The target was a bacterial PTS EIIB type-2 domain-containing protein.

Target sequence: MAWEETPKPIFFERNTMSSIEAADVKKICLACEAGAGSSLMVKNSLIKKAKKAGLEVEIVHSPATQIPSDADIVVTHQGLAGVAKQSAPDNAVLIQYIMFMNDPSLNKLIKDLAEGNTITST

Starting nanobody, numbered sequentially along the chain: EVQLVESGGGLVQPGGSLRLSCAASGRTFSNYAFGWFRQAPGKGRELVASIGTSADSTYYPDSVEGRFTISRDNAKRMVYLQMNSLRAEDTAVYYCAAVDVEEEWATEYYWGQGTQVTVSS

Folding the sequences together gives this model.
Amino acid sequence: MAWEETPKPIFFERNTMSSIEAADVKKICLACEAGAGSSLMVKNSLIKKAKKAGLEVEIVHSPATQIPSDADIVVTHQGLAGVAKQSAPDNAVLIQYIMFMNDPSLNKLIKDLAEGNTITST
Amino acid sequence: EVQLVESGGGLVQPGGSLRLSCAASGRTFSNYAFGWFRQAPGKGRELVASIGTSADSTYYPDSVEGRFTISRDNAKRMVYLQMNSLRAEDTAVYYCAAVDVEEEWATEYYWGQGTQVTVSS
């Protein structure tokens, strides 16, 4: 079976996934496991790419159990997605990454923000 | 660009072991980070192991921690997944995936075609 990963379903009110327009994104929270140095590396890389793309979004990091209630987008390693979903605001868009370097999902996030696209939970 | 071909899947009893292989053809194998994903019927694709460009940069979710081990052999251009203490819930198609860390703005993984693992008594 080819990777028809996550065919985007028809949106009917955020029952199974959330989305947000790039123009409405003000805060991105990188949700991490406490004491994990790799999350700082991912945060710094994300900030650098956002700056290269000319974005004016606030990027913070926090433990996955303590996600700010005003986060528009929550970025987390796929292994922490369950914990992050429990802590994240109900309407937050969740973006999951896998690779600590050059992750395709994080690259797509920055490009969608820069291009004014809709961002949908992964 | 890289092509990935998985092998080593099959039918095994609960408690058994399998070793999956992912052959990567193309240039500059050492620039790739890899992951093993699985997809059970009716479910989304889930990560079960990842390895960075350094062989000691590995990650495992709790569901397989202590049972699965990812490794890489740069000389042979191979990535492996050793699966021990297999359970019925490990039944899935297993995929090898790769990202080139030098492709700064790549938005997609390279994927193999998958290999079936069935754990059944």
């Amino acid at each position: 079976m080819a990777w028809e990963e996550t065919p985007k379903p028809i949106f009917f009110e955020r029952n199974t996934m959330s989305s947000i327009e790039a123009a409405d994104v003000k805060k991105i929270c990188l949700a991490c496991e406490a004491g994990a140095g790799s999350s700082l590396m991912v945060k710094n890389s994300l900030i650098k790419k956002a700056k290269k793309a000319g974005l004016e979004v606030e990027i913070v990091h926090s433990p996955a159990t303590q996600i700010p209630s005003d986060a528009d987008i929550v970025v987390t390693h796929q292994g922490l997605a369950g914990v992050a979903k429990q802590s994240a605001p109900d309407n937050a868009v969740l973006i999951q990454y896998i690779m600590f370097m050059n992750d395709p999902s994080l690259n797509k996030l920055i490009k969608d923000l820069a291009e004014g696209n809709t961002i949908t939970s992964t | 660009e890289v092509q990935l071909v998985e092998s080593g899947g099959g039918l095994v009893q609960p408690g058994g072991s399998l070793r999956l292989s992912c052959a990567a053809s193309g240039r500059t194998f050492s620039n790739y980070a890899f992951g093993w994903f699985r997809q059970a019927p009716g479910k989304g694709r889930e990560l079960v192991a990842s390895i960075g460009t350094s062989a000691d940069s590995t990650y495992y979710p709790d569901s397989v921690e202590g049972r699965f081990t990812i490794s890489r052999d740069n000389a042979k251009r191979m990535v492996y997944l050793q699966m021990n203490s297999l359970r019925a819930e490990d039944t899935a198609v297993y995929y090898c995936a790769a990202v080139d860390v030098e492709e700064e703005w790549a938005t997609e993984y390279y994927w193999g075609q998958g290999t079936q693992v069935t754990v059944s008594s």

Every structure and outcome here was predicted by computer, and none was confirmed by experiment.

The first step changed the binder's glycine 35 to lysine, tyrosine 59 to phenylalanine and tyrosine 109 to glycine. Computed binding fell far below that of the starting design, our initial reference. Binder Tyr109, in CDR3, had rested against the target's Ile98, Met99 and Pro104 and hydrogen-bonded to its Asp103, and glycine had no side chain to do either. That was a plausible cost, but the variant could not be placed reliably, and any of the mutations could have contributed.

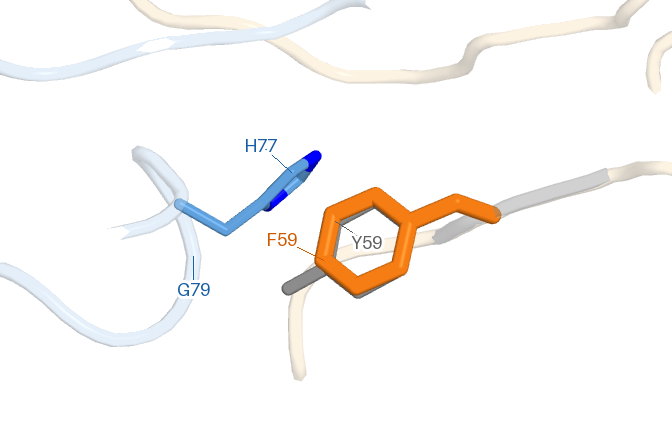
Tyrosine 59 to phenylalanine is overlaid on the earlier pose near target His77 and Gly79, with the old side chain gray, the new one orange and target residues blue. Throughout, dashed lines are the polar contacts of just the one model drawn; the text goes by what most predictions agree on, which may be fewer bonds.

The next step changed tyrosine 59 to leucine alone, and it was predicted to be very harmful. In the reference, this CDR2 tyrosine lay against target His77; with leucine, no dependable complex emerged. Leucine is hydrophobic but shorter and has no flat ring, so hydrophobicity alone seemed insufficient here.

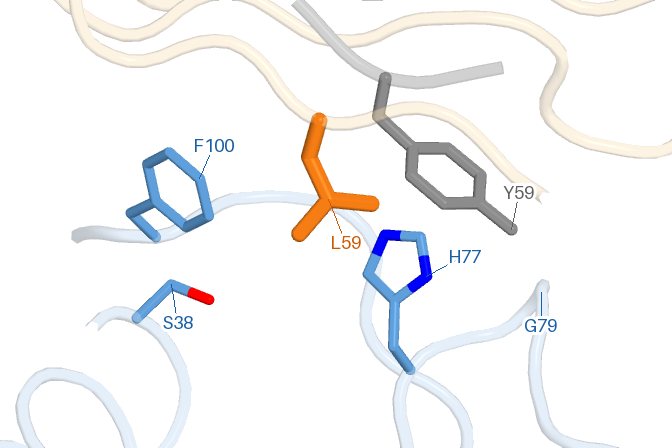
Tyrosine 59 to leucine is shown with target Ser38, His77, Gly79 and Phe100.

In CDR3, glutamate 102 to aspartate, glutamate 104 to aspartate and threonine 107 to proline came together. The variant underperformed badly in silico. Binder Glu102 had no stable partner, but Glu104 had formed a salt bridge with target Lys52, and Thr107 had leaned on target Asn107 and Lys108. A shorter acid might have fallen short of the lysine, or proline might have distorted the loop; the new pose was too uncertain to tell.

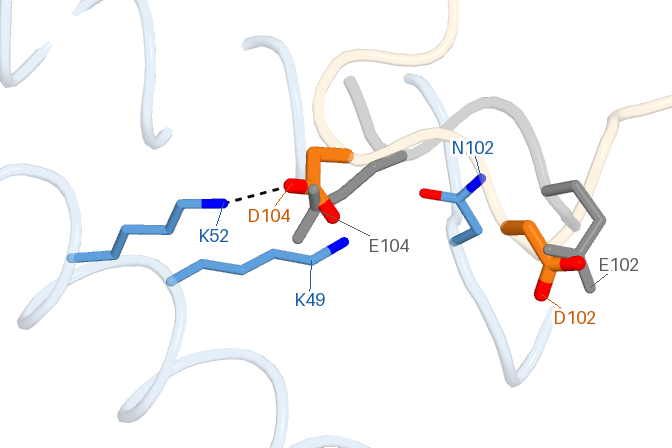
Glutamate 104 to aspartate and glutamate 102 to aspartate appear with target Lys49, Lys52 and Asn102.

Then came glycine 35 to leucine, tyrosine 59 to phenylalanine and aspartate 100 to threonine. Computed binding went down steeply, and no convincing pose remained. Binder Gly35 had grazed target Met99, and binder Asp100 had made a backbone hydrogen bond with target Asn102. Leucine may have crowded a small space, although its effect could not be separated from the others.

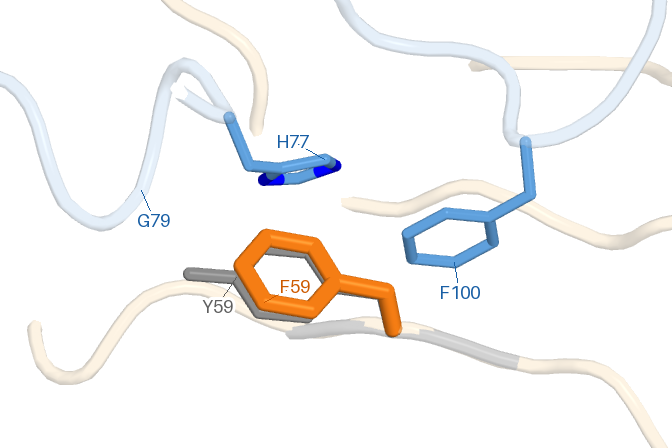
Tyrosine 59 to phenylalanine is overlaid on the earlier pose beside target His77, Gly79 and Phe100.

Another step combined valine 99 to methionine, tryptophan 105 to glutamine and glutamate 108 to valine. Together they were predicted to do great harm. Binder Val99 had sat against target Met99 and Pro104, and binder Trp105 against target Lys49, Ile110 and Lys111, while Glu108 had hardly reached the target. Trading a broad aromatic surface for a polar amide was a likely liability, though there was no trustworthy new pose to check.

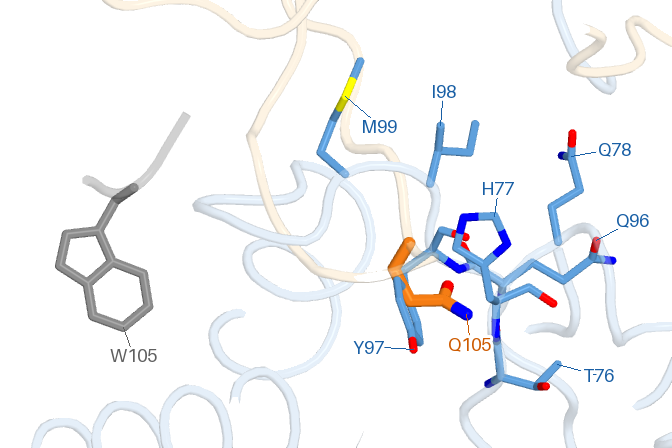
Tryptophan 105 to glutamine is overlaid on the earlier pose, with target Thr76, His77, Gln78, Gln96, Tyr97, Ile98 and Met99.

Threonine 107 to phenylalanine was tried on its own. It outperformed the reference by a wide margin in silico and took its place. The ring kept threonine's contacts with target Asn107 and Lys108 and also reached Lys111 on the same helix. Lysines have long hydrocarbon stems beneath their charges, and a ring probably covered these better than a small polar side chain. Nearby, binder Ala106 gained a backbone hydrogen bond to target Asn102, binder Glu104 lost one to target Asn107, and binder Trp105 gave up target Lys111.

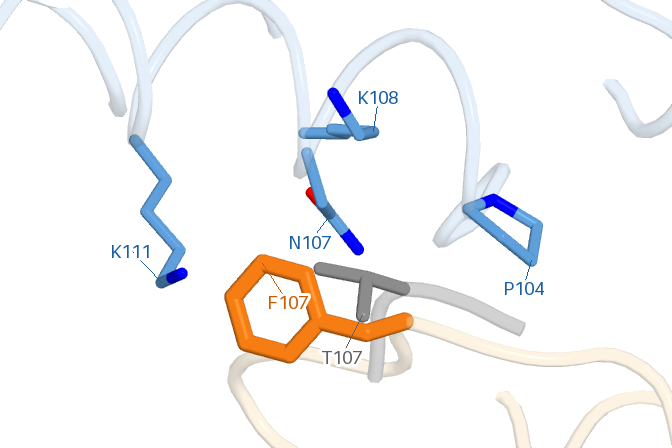
Threonine 107 to phenylalanine is shown with target Pro104, Asn107, Lys108 and Lys111.

With Phe107 carried forward, the next mutation was tyrosine 59 to glycine. Computed binding dropped sharply. The tyrosine had been touching target His77 and Phe100, and without its side chain the binder had no well-defined placement. As with leucine, the result suggested that this patch needed a large ring.

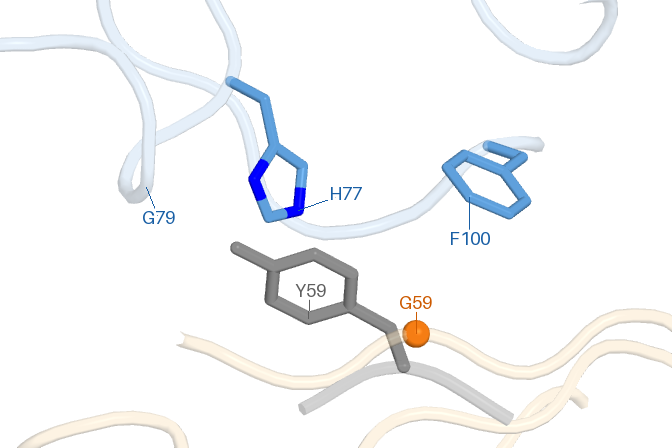
Tyrosine 59 to glycine appears with target His77, Gly79 and Phe100.

Glutamate 104 to glutamine, alanine 106 to threonine and glutamate 108 to methionine followed as a set, which heavily underperformed in silico. Glutamine removed the charge that had paired with target Lys52. Branched threonine may also have strained a backbone that had hydrogen-bonded to target Asn102 and Asn107. With the complex poorly defined, both explanations remained conjecture.

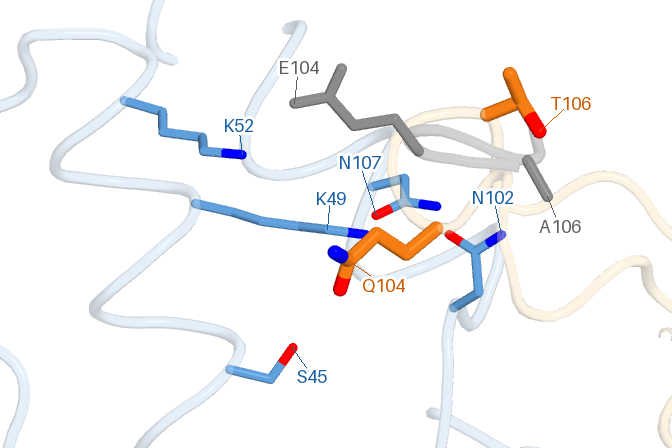
Glutamate 104 to glutamine and alanine 106 to threonine are overlaid on the earlier pose, with target Ser45, Lys49, Lys52, Asn102 and Asn107.

The following step joined alanine 106 to glutamine, glutamate 108 to aspartate and tyrosine 109 to phenylalanine. Computed binding went up, and all three entered the reference. Binder Gln106 kept the backbone hydrogen bond to target Asn107 but lost the one to Asn102, and binder Asp108 merely brushed target Pro104, as glutamate had. Binder Phe109 stayed on target Met99 and Pro104 while losing the contact with Ile98 and the hydrogen bond to Asp103. These losses did not explain the gain, and no single mutation could be credited.

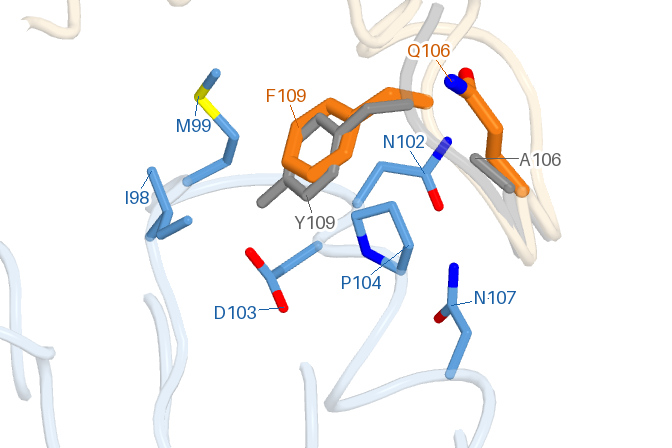
Tyrosine 109 to phenylalanine and alanine 106 to glutamine are shown with target Ile98, Met99, Asn102, Asp103, Pro104 and Asn107.

Next were threonine 53 to valine, glutamate 103 to aspartate and phenylalanine 107 to aspartate. The combination was predicted to be severely harmful. Binder Asp107 formed a salt bridge with target Lys111, but of the ring's packing it kept only that on target Lys108. Binder Val53 lost a faint touch on target Met101, while binder Asp103 retained the backbone hydrogen bond to target Asn102. Some contacts were even gained elsewhere in CDR3. An exposed ion pair may have been a poor substitute for the ring, but the other mutations could also have been responsible.

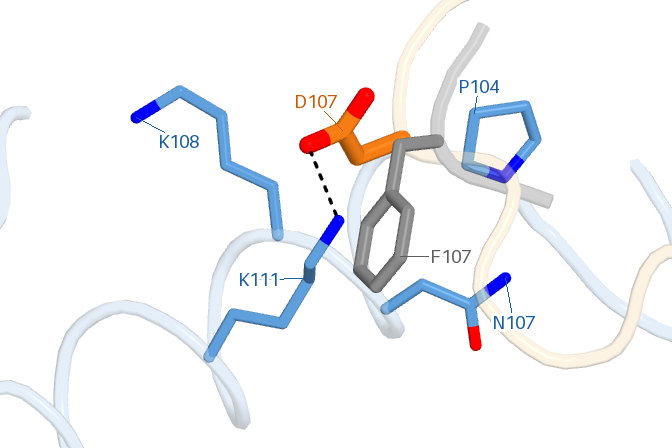
Phenylalanine 107 to aspartate appears with target Pro104, Asn107, Lys108 and Lys111.

Tyrosine 59 to phenylalanine was then combined with aspartate 100 to glutamine and phenylalanine 107 to tryptophan. Computed binding plunged, leaving no credible pose. Binder Tyr59 had contacted target His77 and Gly79, and the Asp100 backbone bond had tied the loop to target Asn102. Tryptophan might have been too bulky for phenylalanine's place on the target helix. Phenylalanine at binder position 59 had again appeared only in company, so the value of the tyrosine hydroxyl stayed unresolved.

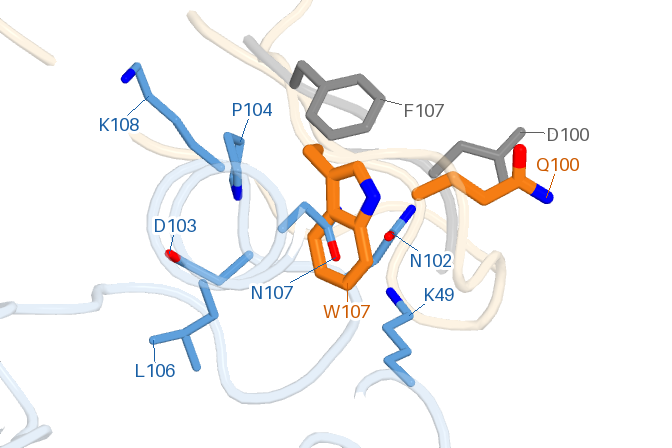
Phenylalanine 107 to tryptophan and aspartate 100 to glutamine are overlaid on the earlier pose, with target Lys49, Asn102, Asp103, Pro104, Leu106, Asn107 and Lys108.

A single mutation, phenylalanine 109 to methionine, came next and greatly underperformed in silico. The ring had lain against target Met99 and Pro104, whereas the methionine variant could not be positioned with any certainty. Aromatic faces often stack well on proline, and a flexible chain probably could not supply the surface that tyrosine and phenylalanine both offered.

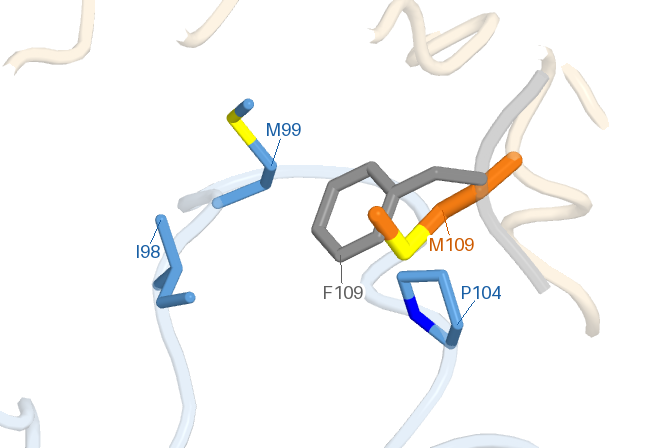
Phenylalanine 109 to methionine is overlaid on the earlier pose near target Ile98, Met99 and Pro104.

Tryptophan 105 to asparagine was also tested alone, and computed binding went down. The tryptophan had spanned target Lys49, Asn107 and Ile110, but asparagine found no lasting partner. Neighbouring binder Glu104 also lost its backbone hydrogen bond to target Lys49, suggesting that the large ring had both covered nonpolar surface and steadied the loop.

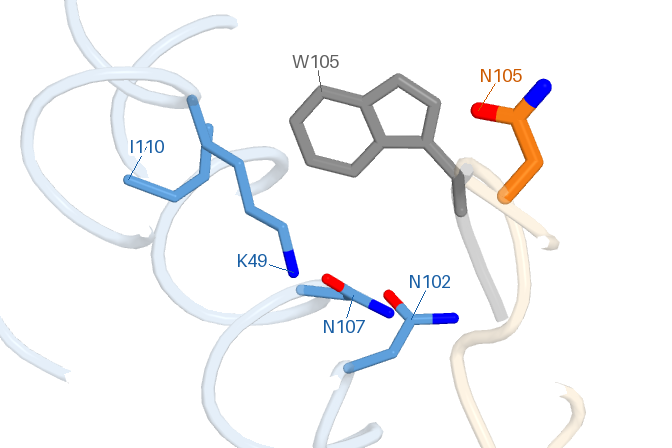
Tryptophan 105 to asparagine is shown with target Lys49, Asn102, Asn107 and Ile110.

A further step made the mutations alanine 33 to arginine, tyrosine 59 to valine and phenylalanine 107 to tyrosine. The predicted harm was large, and the pose became unreliable. Valine removed the ring beside target His77 and Gly79, echoing the leucine and glycine results. Arginine also added bulk and charge where alanine had skimmed target Met99, so tyrosine at binder position 107 could not be judged separately.

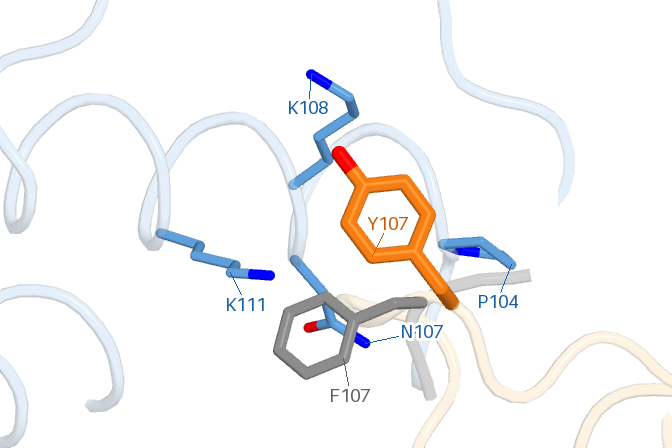
Phenylalanine 107 to tyrosine is overlaid on the earlier pose beside target Pro104, Asn107, Lys108 and Lys111.

In CDR1, phenylalanine 34 to lysine was tried next. It underperformed the reference in silico. Both residues made only glancing contact with target Met99, so the interface offered no explanation. This position usually points into a nanobody's core, where a charge might have unsettled the support for the loops.

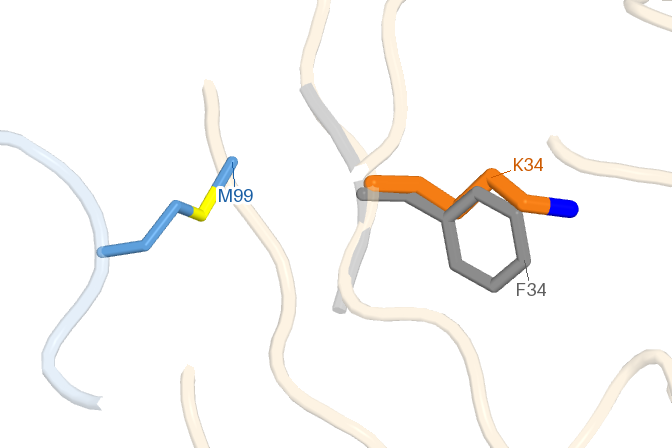
Phenylalanine 34 to lysine appears with target Met99.

Glutamate 103 to aspartate was then made by itself, and computed binding declined steeply. The residue kept its backbone hydrogen bond to target Asn102, but its neighbours' contacts changed. Binder Glu104 exchanged its backbone hydrogen bond to target Lys49 for simple packing, and binder Trp105 lost target Lys49 and Asn107. A new contact between binder Ser50 and target Met99 did not compensate. Shortening the side chain by one carbon apparently shifted the loop, which might also have mattered when this mutation accompanied aspartate at position 107.

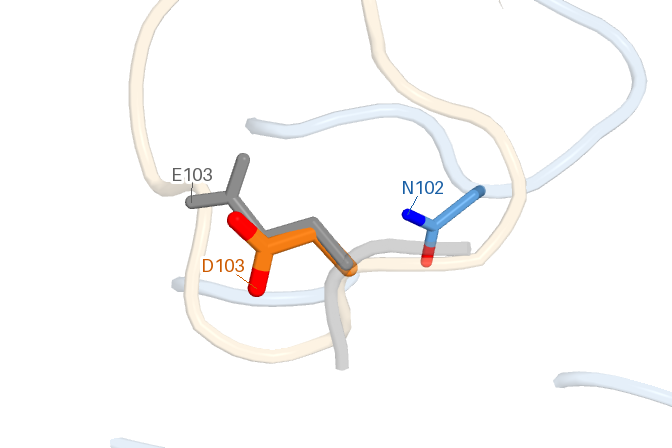
Glutamate 103 to aspartate is shown with target Asn102, with the old binder overlaid on the new pose.

The best design overall therefore carried threonine 107 to phenylalanine, alanine 106 to glutamine, glutamate 108 to aspartate and tyrosine 109 to phenylalanine. It far outperformed the starting nanobody in silico, and its interface was predicted with confidence.

Its sequence was: EVQLVESGGGLVQPGGSLRLSCAASGRTFSNYAFGWFRQAPGKGRELVASIGTSADSTYYPDSVEGRFTISRDNAKRMVYLQMNSLRAEDTAVYYCAAVDVEEEWQFDFYWGQGTQVTVSS

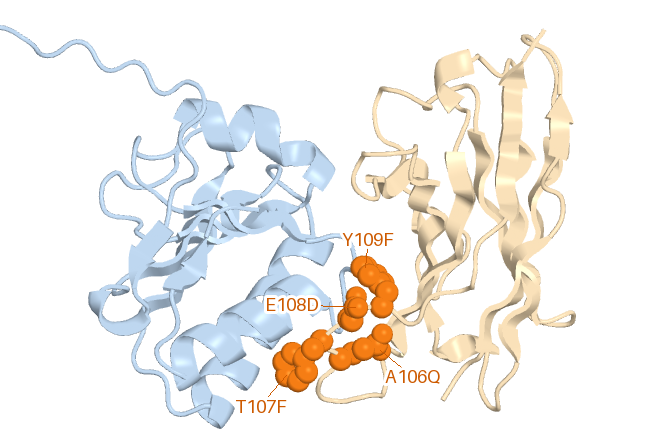
The whole final complex is shown with the target pale blue, the binder pale orange and the side chains that differ from the start as orange spheres.

For this target, the predictions favored a CDR3 rich in aromatic side chains. The clearest gain came from binder Phe107 against target Asn107, Lys108 and Lys111. Alongside it, binder Trp105 covered target Lys49, Asn107 and Ile110, and binder Phe109 joined Val99 on target Met99 and Pro104. In CDR2, they favored Tyr59 against target His77 and Gly79. The binder's framework Phe37 and Leu47 met target Ile98, and its Val101 met target Met101, although these were never varied.

The favored loop also made backbone hydrogen bonds, from binder Asp100 and Glu103 to target Asn102, from Glu104 to target Lys49 and from Gln106 to target Asn107. Glutamate was strongly preferred to aspartate at binder position 103, and the salt bridge from Glu104 to target Lys52 looked worth keeping, though it was never tested alone. The predictions argued against replacing the binder's rings at 59, 105 and 109 with smaller or more flexible side chains, against lysine at 34, and against assuming that a conservative mutation would be harmless because its own contact survived.